# Design review: an antibody Fv against a TetR-type helix-turn-helix domain

The target is an HTH tetR-type domain-containing protein from Pseudomonadota: MPKRSYVSSVRASAAAETRERIIAAGARLLRKDASIANFSLDVVAKAAGVTRLTVYNQFGSRRGLLEAVFDDIARQGGLFELADVMALPDPRAALDRVVAIFCTFWAHDPAIGGLNQAIATDPEFGNALVARNERRRELVTGLVTRITESRAAKRAMQDAVDLIFVLTSYPTFAALSPQRSTEEVCRLLQTACHAAVDASMPDARAERKK

The starting binder is an antibody Fv, with one heavy chain and one light chain: VH: QVQLVQSGAEVKKPGSSVKVSCKASGYTFTEYAIHWVRQAPGQGLEWIGYIYPKTGFTEYNQKFKDKATITADESTNTAYMELSSLRSEDTAVYYCARVDSGLKYWGQGTLVTVSS VL: DIQMTQSPSTLSASVGDRVTITCSASSSLWFVHWYQQKPGKAPKLLIYTTSRLQSGVPARFSGSGSGTEFTLTISSLQPDDFATYYCHQSLGGKSTFGQGTKVEVK

Modelled complex:
């Protein structure tokens, strides 16, 4: 006897394969063309070998498709290494590793430049990425908390987290990249992130009062 | 090789407290956080908090902040979780677990029953 | 804080079925972990970082997803696979579990 759950599972698998194909086509278009002016459901559908209706049904809008492409680039860009970072016993070594992982991530896919440009020209897409950036802020918060052993004042902790969040962002990476290797940018950012944490430590605050 | 062995089941009256232990072996105790997770009868998993034994640093789920106190003793390689002001809804199995890209190593669980 | 919602809550299936469990997060995540739990036993890590099988886990288990949507798939359900499955995120120190999906005999 055929099972209704089996038929439903087959349809779910086919839909997932189609979704992945469309996302891959969207990413290829962003790598090829630094401008997002020609990025549309129609253009991506043609590149993926599916109908516009199929793309619409999977993603709802151009913005939804850009979000899905961003999420897939994030998944493929080595951010899974962050799971191992939180297991490191030395939180300062963990912070160095986080900076290196994000520098490598920002550098690995030219589609990131196109997605960053989309933020400037599509404010709703930019706002949708705020929640996604909060993952990195949460990670940084956890590391600063471990380094300071919860001894930093609340405001000083917030300042350190905010500085490291900005220092580890794509715009900062991109601004530092002209005439530098990724390794050189990474070393600059590692130094700066540790300085931000050190400024929040009770010993540093006590010395400044003197 | 990594093992987490928890203390035995407890039956407690409302208003009392209980301290569950989690003895670790097979690795350097101070190098990894120990997490605590509870499961009420017929319910899902709820994260309580963790401790880094090297520093004593703790972080808690807001729900359990005033209920649970997590500690560690480096000399005995043992983590503890104390539950205060016990109520019937605190009846659950309590697990300790060690982080390693997810919660890879789990204790056997400790049933805490709160009844009048 | 991040909310994790699994679907379905309960799934009736037969040996040999392809089973798919989904996990939806309230915010975009980089990865999730998956656990299997049998009655009276501690949870067991199956899949870490979305798609990587833990040592000793049979190849019929797989994980995928990105953003807010993640899946656990069992390609051909076996008798040993009737259990409850949980998705989990723990970035930044704080953890969240999904409510669980019970896979039971049809």
């Amino acid at each position: 006897m055929p099972k209704r759950s089996y038929v439903s599972s087959v349809r779910a698998s086919a839909a997932a394969e189609t979704r992945e194909r469309i996302i891959a086509a969207g990413a290829r278009l962003l790598r090829k063309d630094a401008s997002i002016a020609n990025f549309s459901l129609d253009v991506v559908a043609k590149a993926a070998g599916v109908t516009r209706l199929t793309v619409y049904n999977q993603f709802g809008s151009r913005r939804g498709l850009l979000e899905a492409v961003f999420d897939d680039i994030a998944r493929q860009g080595g951010l899974f290494e962050l799971a191992d970072v939180m297991a490191l016993p030395d939180p300062r070594a963990a912070l160095d590793r986080v900076v290196a992982i994000f520098c490598t991530f920002w550098a690995h896919d030219p589609a990131i430049g196109g997605l960053n440009q989309a933020i400037a020209t599509d404010p709703e897409f930019g706002n949708a990425l705020v929640a996604r950036n909060e993952r990195r802020r949460e990670l940084v918060t956890g590391l600063v908390t471990r380094i300071t052993e919860s001894r930093a004042a609340k405001r000083a902790m917030q300042d350190a987290v905010d500085l490291i969040f900005v220092l580890t962002s794509y715009p900062t990476f991109a601004a530092l990249s002209p005439q530098r290797s990724t390794e050189e940018v990474c070393r600059l950012l590692q130094t700066a992130c540790h300085a931000a944490v050190d400024a929040s430590m009770p010993d540093a605050r006590a010395e400044r009062k003197k | 090789q990594v093992q987490l062995v928890q203390s035995g089941a407890e039956v407690k009256k409302p208003g009392s407290s209980v301290k569950v232990s989690c003895k670790a072996s097979g690795y350097t105790f101070t190098e990894y956080a120990i997490h605590w997770v509870r499961q009420a009868p017929g319910q899902g998993l709820e994260w309580i908090g963790y401790i880094y034994p090297k520093t004593g640093f703790t972080e808690y789920n807001q729900k359990f902040k005033d209920k649970a106190t997590i500690t560690a003793d480096e000399s005995t390689n043992t983590a503890y979780m104390e539950l205060s002001s016990l109520r019937s809804e605190d009846t659950a199995v309590y697990y300790c677990a060690r982080v390693d890209s997810g919660l890879k190593y789990w204790g056997q669980g400790t049933l805490v029953t709160v009844s009048s | 804080d991040i909310q994790m919602t699994q679907s379905p809550s309960t799934l009736s299936a037969s040996v040999g079925d392809r089973v798919t469990i989904t996990c939806s997060a309230s915010s975009s995540l980089w990865f999730v972990h998956w656990y299997q739990q049998k009655p009276g036993k501690a949870p067991k890590l199956l899949i870490y970082t979305t798609s990587r099988l833990q040592s000793g886990v049979p190849a019929r288990f797989s994980g995928s997803g990105s953003g807010t949507e993640f899946t656990l798939t069992i390609s051909s359900l076996q008798p040993d696979d009737f259990a409850t499955y949980y998705c989990h995120q723990s970035l930044g120190g704080k953890s969240t579990f999904g409510q669980g999906t019970k896979v039971e005999v049809k």

Residues are numbered sequentially along each chain as shown, not by an antibody scheme. All structures and outcomes in this review are computational: each change in binding was predicted, not measured.

The site is mostly helical. Its greasy part includes target L79, F80, L82, A83, M86, A87, F102 and L139. Around this lie charged residues: acidic D71, D84, E138 and E149, and basic R132, R135, R136 and R146. Loop residues L88, P89, E149 and S150 complete it.

In the starting model, the heavy chain covers the M86–P89 stretch and reaches T145, R146 and E149. Its Y52 bonds to R146 and to the backbone of M86. The light chain covers the rest, with W30 and F31 against the greasy patch and L91 near L139. The starting design is the first reference, and each mutant is compared with the reference of its moment.

## 1. Heavy-chain K54→Y

This edit in CDR-H2 replaced a flexible, positively charged lysine with a bulky aromatic tyrosine. It was strongly disfavored by the calculation, so the reference stayed as it was. K54 had made no lasting contact with the target, and the model could not place Y54 reliably. The contacts therefore don't explain the size of the drop. One possibility is that the larger ring fits poorly in its surroundings.

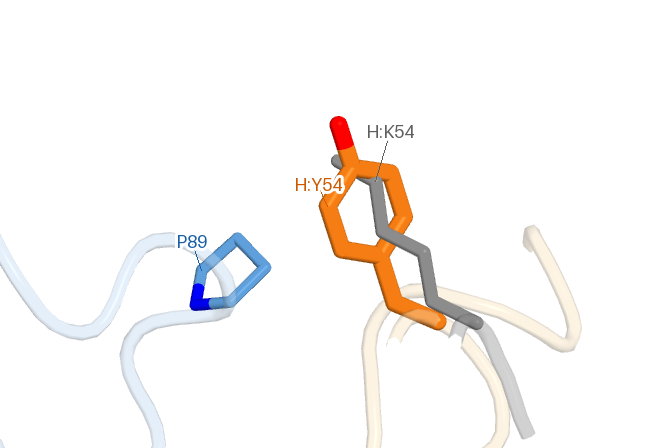
Heavy-chain K54→Y near target P89, with the old side chain in gray, the new one in orange and target residues in blue. These views use one predicted model apiece and draw its polar contacts as dashes; the text counts only contacts that most of the models share.

## 2. Heavy-chain T55→N

One position along in CDR-H2, a small threonine became asparagine, which is more polar. Predicted affinity rose, and this mutant became the reference. T55 had only grazed target E149, and N55 made a similarly light contact with R146. A polar amide plausibly suits a spot between an acidic and a basic residue, but contacts this slight make that a tentative reading.

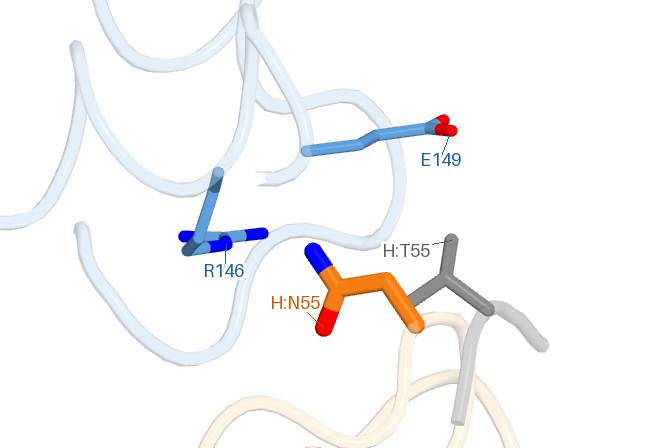
Heavy-chain T55→N beside target R146 and E149.

## 3. Light-chain L29→V/W30→Y/L91→H

Three light-chain edits were made together, two in CDR-L1 and one in CDR-L3. The mutant scored far below the reference, which was kept. Before the change, W30 lay across target L79, L82, F102, R135 and R136, L91 rested on R135, and L29 touched R135 lightly. None of the three new side chains could be placed with confidence. The set trimmed one greasy side chain and swapped another for a polar one, which may have weakened the light chain's hold, but this mutant alone cannot say which edit did the damage.

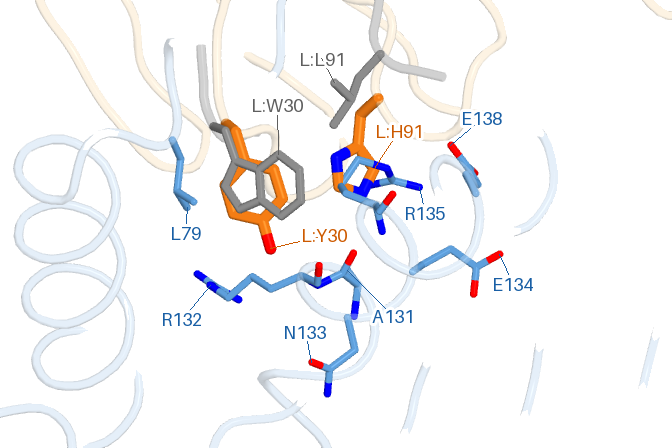
Light-chain W30→Y and L91→H among target L79, A131, R132, N133, E134, R135 and E138.

## 4. Heavy-chain Y50→W

Here a CDR-H2 tyrosine gave way to the larger tryptophan. The predicted effect was strongly negative, and the reference did not change. Y50 had made only a light contact with target M86, and W50 had no dependable position in the model. The added bulk may not fit, though so small a starting contact does not account for so large a loss.

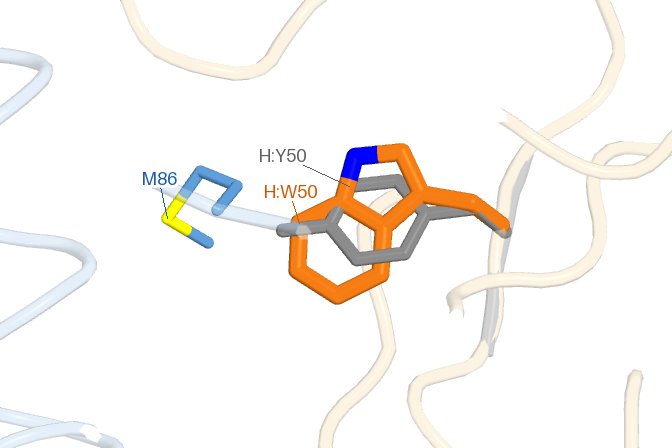
Heavy-chain Y50→W near target M86.

## 5. Heavy-chain Y32→F

This CDR-H1 edit removed a single hydroxyl group and kept the aromatic ring. Even so, predicted affinity fell sharply, and the reference held. Y32 had rested against target A87, while the position of F32 was uncertain. The hydroxyl seems to matter, yet no hydrogen bond from it to the target was seen, so the contacts leave the reason open.

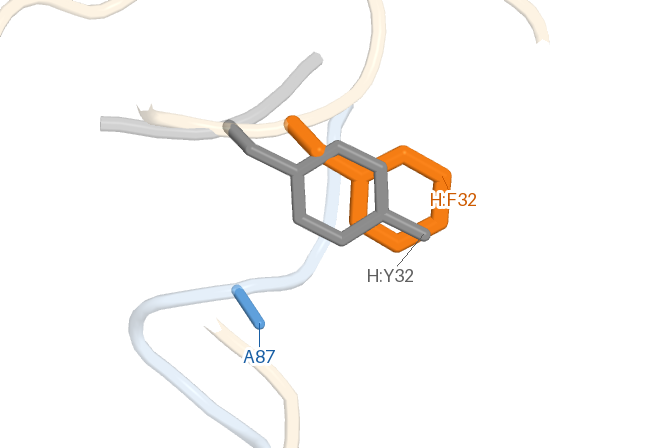
Heavy-chain Y32→F beside target A87.

## 6. Heavy-chain V99→I with light-chain G92→H/G93→N

This mutant combined a slightly larger greasy residue in CDR-H3 with two side chains in place of glycines in CDR-L3. It was heavily disfavored by the calculation and was not carried forward. V99 had sat against target A87, G92 lightly touched M86, E138 and L139, and G93 lightly touched M86. All three replacements lacked a trustworthy placement. Crowding where the glycines had left room is a reasonable suspicion, but the edits were not separated.

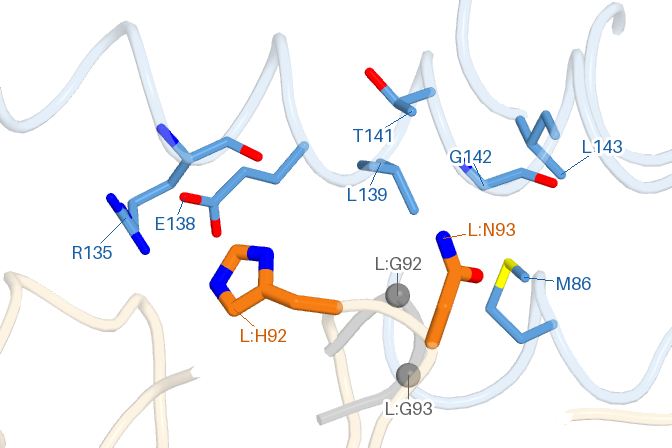
Light-chain G92→H and G93→N near target M86, R135, E138, L139, T141, G142 and L143.

## 7. Light-chain W30→Y

One of the CDR-L1 edits from mutant 3 was now made alone, on the same reference. This time it was favored by the calculation, and the mutant became the new reference. Y30 kept the contacts with target L79, L82, F102 and R135, and its side chain gained a hydrogen bond to the backbone of R136. An aromatic ring with a polar group appears to suit this partly greasy, partly polar spot. The result also implies that the fall in mutant 3 came from L29→V, L91→H or the combination, not from W30→Y by itself.

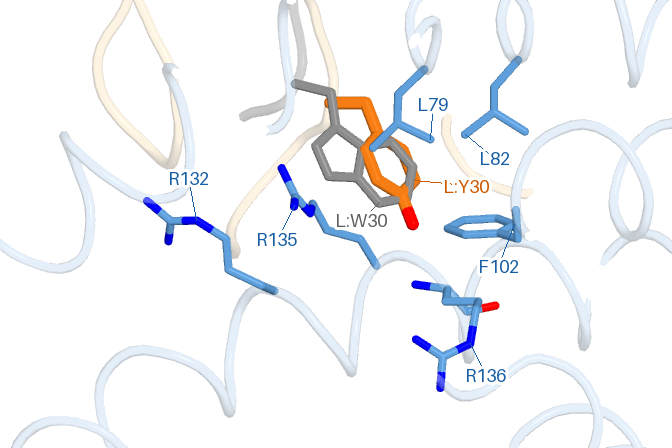
Light-chain W30→Y among target L79, L82, F102, R132, R135 and R136.

## 8. Light-chain G93→L

A CDR-L3 glycine was replaced by leucine, which scored below the reference, so the edit was dropped. G93 had made a slight contact with target M86, whereas L93 settled against T141 and G142. Elsewhere, heavy-chain F57 lost its contact with E149. The new greasy contact evidently did not pay for itself in the prediction, perhaps because the bulk disturbed the fit around it.

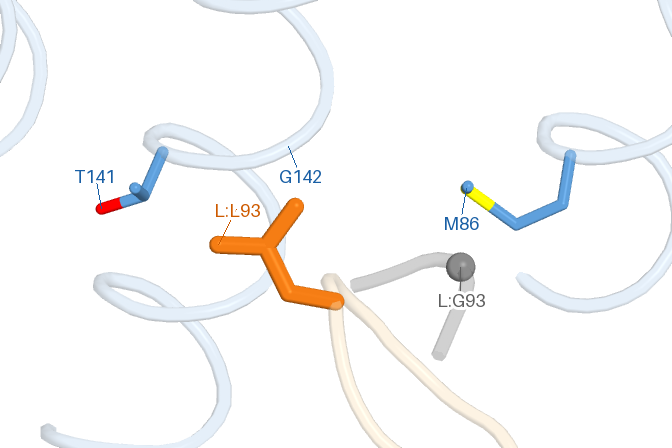
Light-chain G93→L near target M86, T141 and G142.

## 9. Light-chain L91→D

In CDR-L3, greasy leucine became negatively charged aspartate. Predicted affinity dropped by a large margin, leaving the reference in place. L91 had rested against target R135 and E138, and D91 could not be placed with confidence. An acid might have been expected to welcome R135, but it also meets the like charge of E138 and gives up the greasy surface of leucine, which probably costs more.

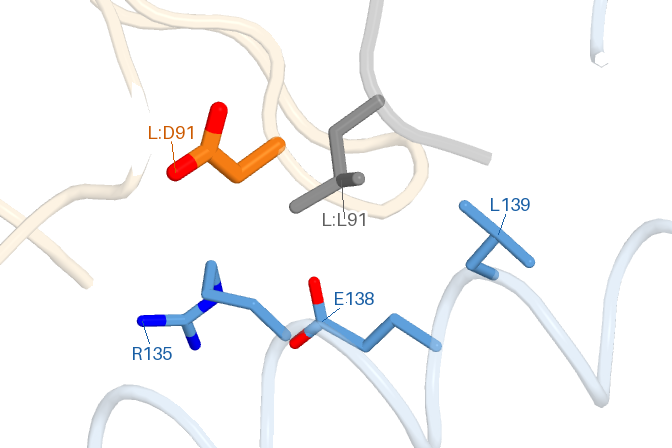
Light-chain L91→D beside target R135, E138 and L139.

## 10. Light-chain Y30→F

This edit stripped the hydroxyl from the CDR-L1 tyrosine. The mutant scored far below the reference and was set aside. F30 kept the ring's contacts with target L79, L82, F102 and R135 but lost the side-chain hydrogen bond to the backbone of R136. Light-chain S66 also lost its hydrogen bond to D71. With the ring contacts intact, the missing hydroxyl is the likeliest reason for the fall.

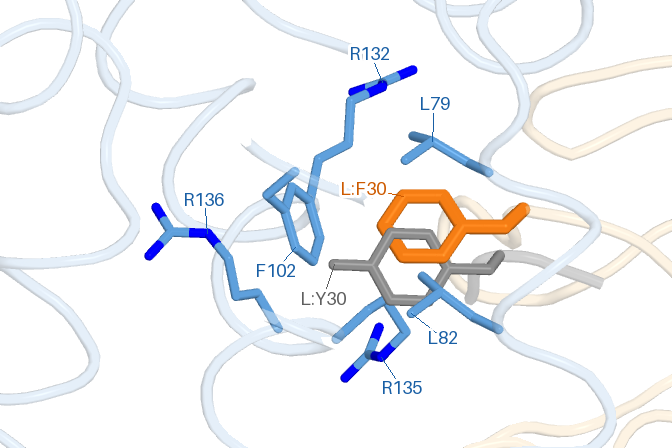
Light-chain Y30→F among target L79, L82, F102, R132, R135 and R136.

## 11. Light-chain Y30→R/T49→Y/R52→Y

Three edits were combined, one in CDR-L1 and two in CDR-L2. The predicted effect was strongly negative, and the reference remained. Y30 had held its greasy contacts and the bond to R136, while T49 and R52 both lay against target F80. None of the new side chains had a reliable position. Putting a positive charge at position 30, close to target R135 and R136, looks unfavorable, but the share of each edit is unknown.

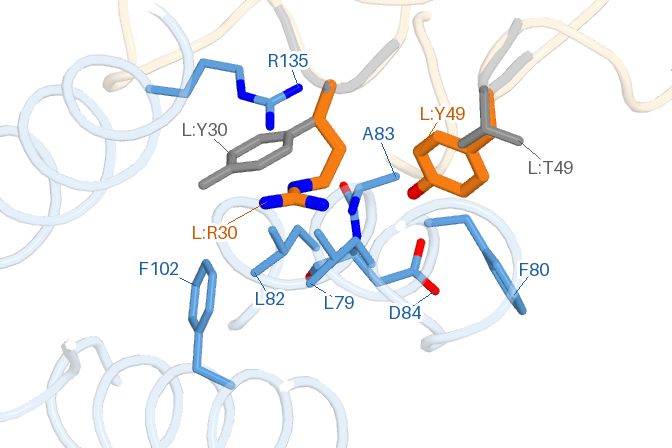
Light-chain Y30→R and T49→Y among target L79, F80, L82, A83, D84, F102 and R135.

## 12. Heavy-chain V99→L/D100→P with light-chain S90→Y

Two CDR-H3 edits were paired with one in CDR-L3. Predicted affinity rose, and this mutant became the reference. L99 kept the contact with target A87. D100 had placed a negative charge close to the like charge of D84, and P100 removed it while resting against D84. S90 had made no lasting contact, whereas Y90 touched A83 and its side chain bonded to that residue's backbone. Relief of the charge clash and the added tyrosine contacts are both plausible contributors, but the gain belongs to the set.

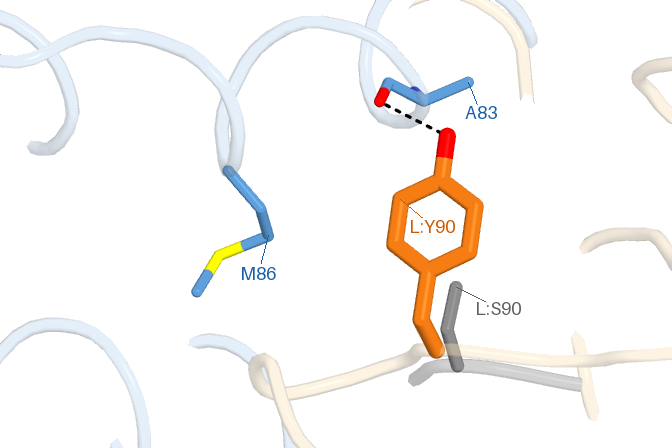
Light-chain S90→Y near target A83 and M86.

## 13. Heavy-chain T30→I

This CDR-H1 edit exchanged a polar threonine for a greasy isoleucine. The calculation put it level with the reference, which was retained. Both side chains only brushed target P89, so a neutral result fits a position at the edge of the interface.

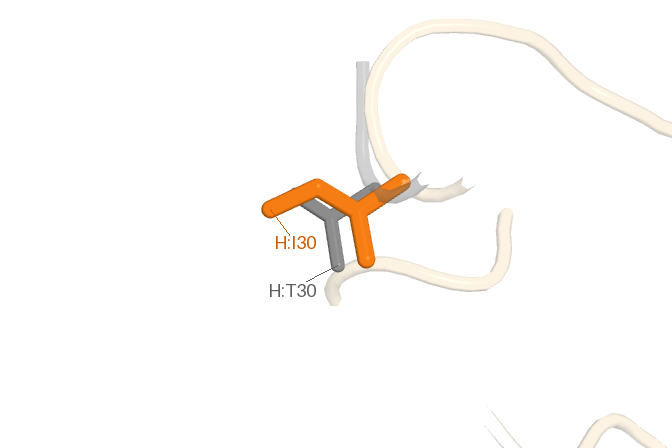
Heavy-chain T30→I, with no target residue close enough to be drawn.

## 14. Heavy-chain P100→I

The CDR-H3 proline became isoleucine, with no meaningful change in predicted affinity, and the reference stayed. P100 had rested on target D84, while I100 made lighter contacts with A83, D84 and A87. L99 shifted from A87 to M86, and the backbone hydrogen bond from S101 to D84 was lost. Both residues are uncharged, which may be what this spot beside D84 needs more than proline itself.

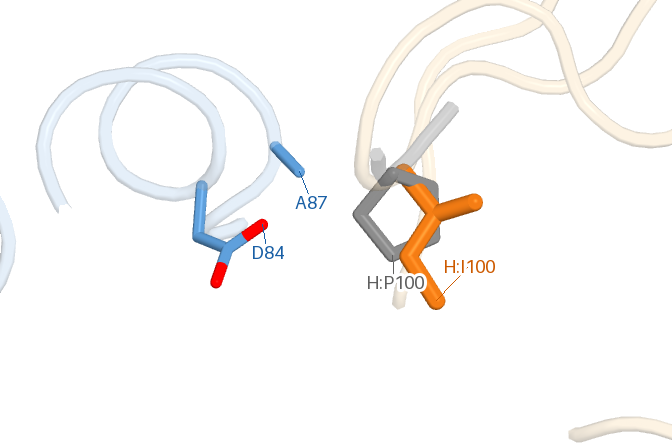
Heavy-chain P100→I beside target D84 and A87.

## 15. Heavy-chain E59→P

This edit put a rigid proline in place of a charged glutamate in CDR-H2. It was strongly disfavored by the calculation, and the reference was kept. E59 had only skimmed target T145, and P59 made no lasting contact. Losing so little contact does not explain so large a fall; a strained backbone is one possibility.

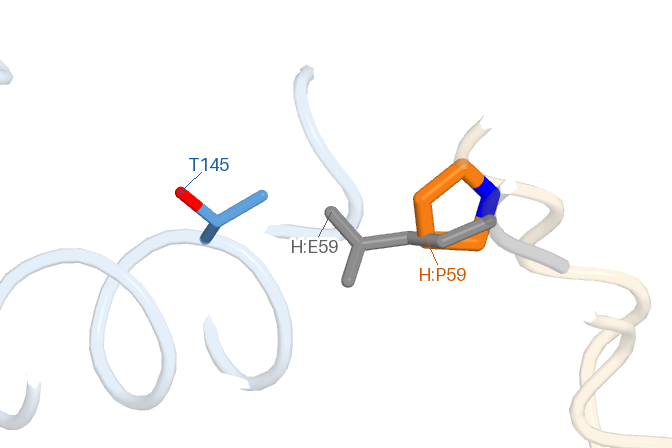
Heavy-chain E59→P near target T145.

## The final design

The best design overall is mutant 12, predicted to bind far better than the starting Fv. It carries heavy-chain T55→N, V99→L and D100→P, and light-chain W30→Y and S90→Y: VH: QVQLVQSGAEVKKPGSSVKVSCKASGYTFTEYAIHWVRQAPGQGLEWIGYIYPKNGFTEYNQKFKDKATITADESTNTAYMELSSLRSEDTAVYYCARLPSGLKYWGQGTLVTVSS VL: DIQMTQSPSTLSASVGDRVTITCSASSSLYFVHWYQQKPGKAPKLLIYTTSRLQSGVPARFSGSGSGTEFTLTISSLQPDDFATYYCHQYLGGKSTFGQGTKVEVK

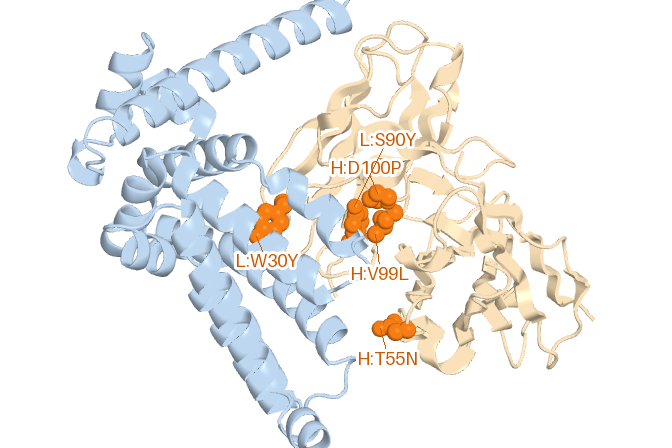
The whole final complex, with the target in pale blue, the binder in pale orange and the side chains that differ from the start as orange spheres.

## What this target wants from a binder

The predictions favor a light chain that fills the greasy patch with aromatic residues able to form hydrogen bonds. Position 30 is the clearest case: tyrosine scored above tryptophan and far above phenylalanine, so both the ring and the hydroxyl seem to count. F31 lies against F80, L82 and A83, and Y90 adds contacts at A83, though its own effect was never isolated. Position 91 favors greasy leucine over aspartate, and histidine also fared badly there, though only in company.

On the heavy chain, Y52 bonds to R146 and the backbone of M86, F57 covers T145, R146 and E149, and N55 bonds to E149. Y52 and F57 were never varied, so their importance is inferred from contacts alone. The predictions favor keeping Y32 and Y50 as tyrosines, since the one replacement tried at each was costly. Beside D84, an uncharged residue at position 100 looks preferable to an acid, and proline and isoleucine scored equally well.

The predictions advise against leucine at light-chain G93, and they caution against bulk at G92, which was tested only in combination. They also disfavor tyrosine at heavy-chain K54 and proline at E59, for reasons the contacts do not reveal.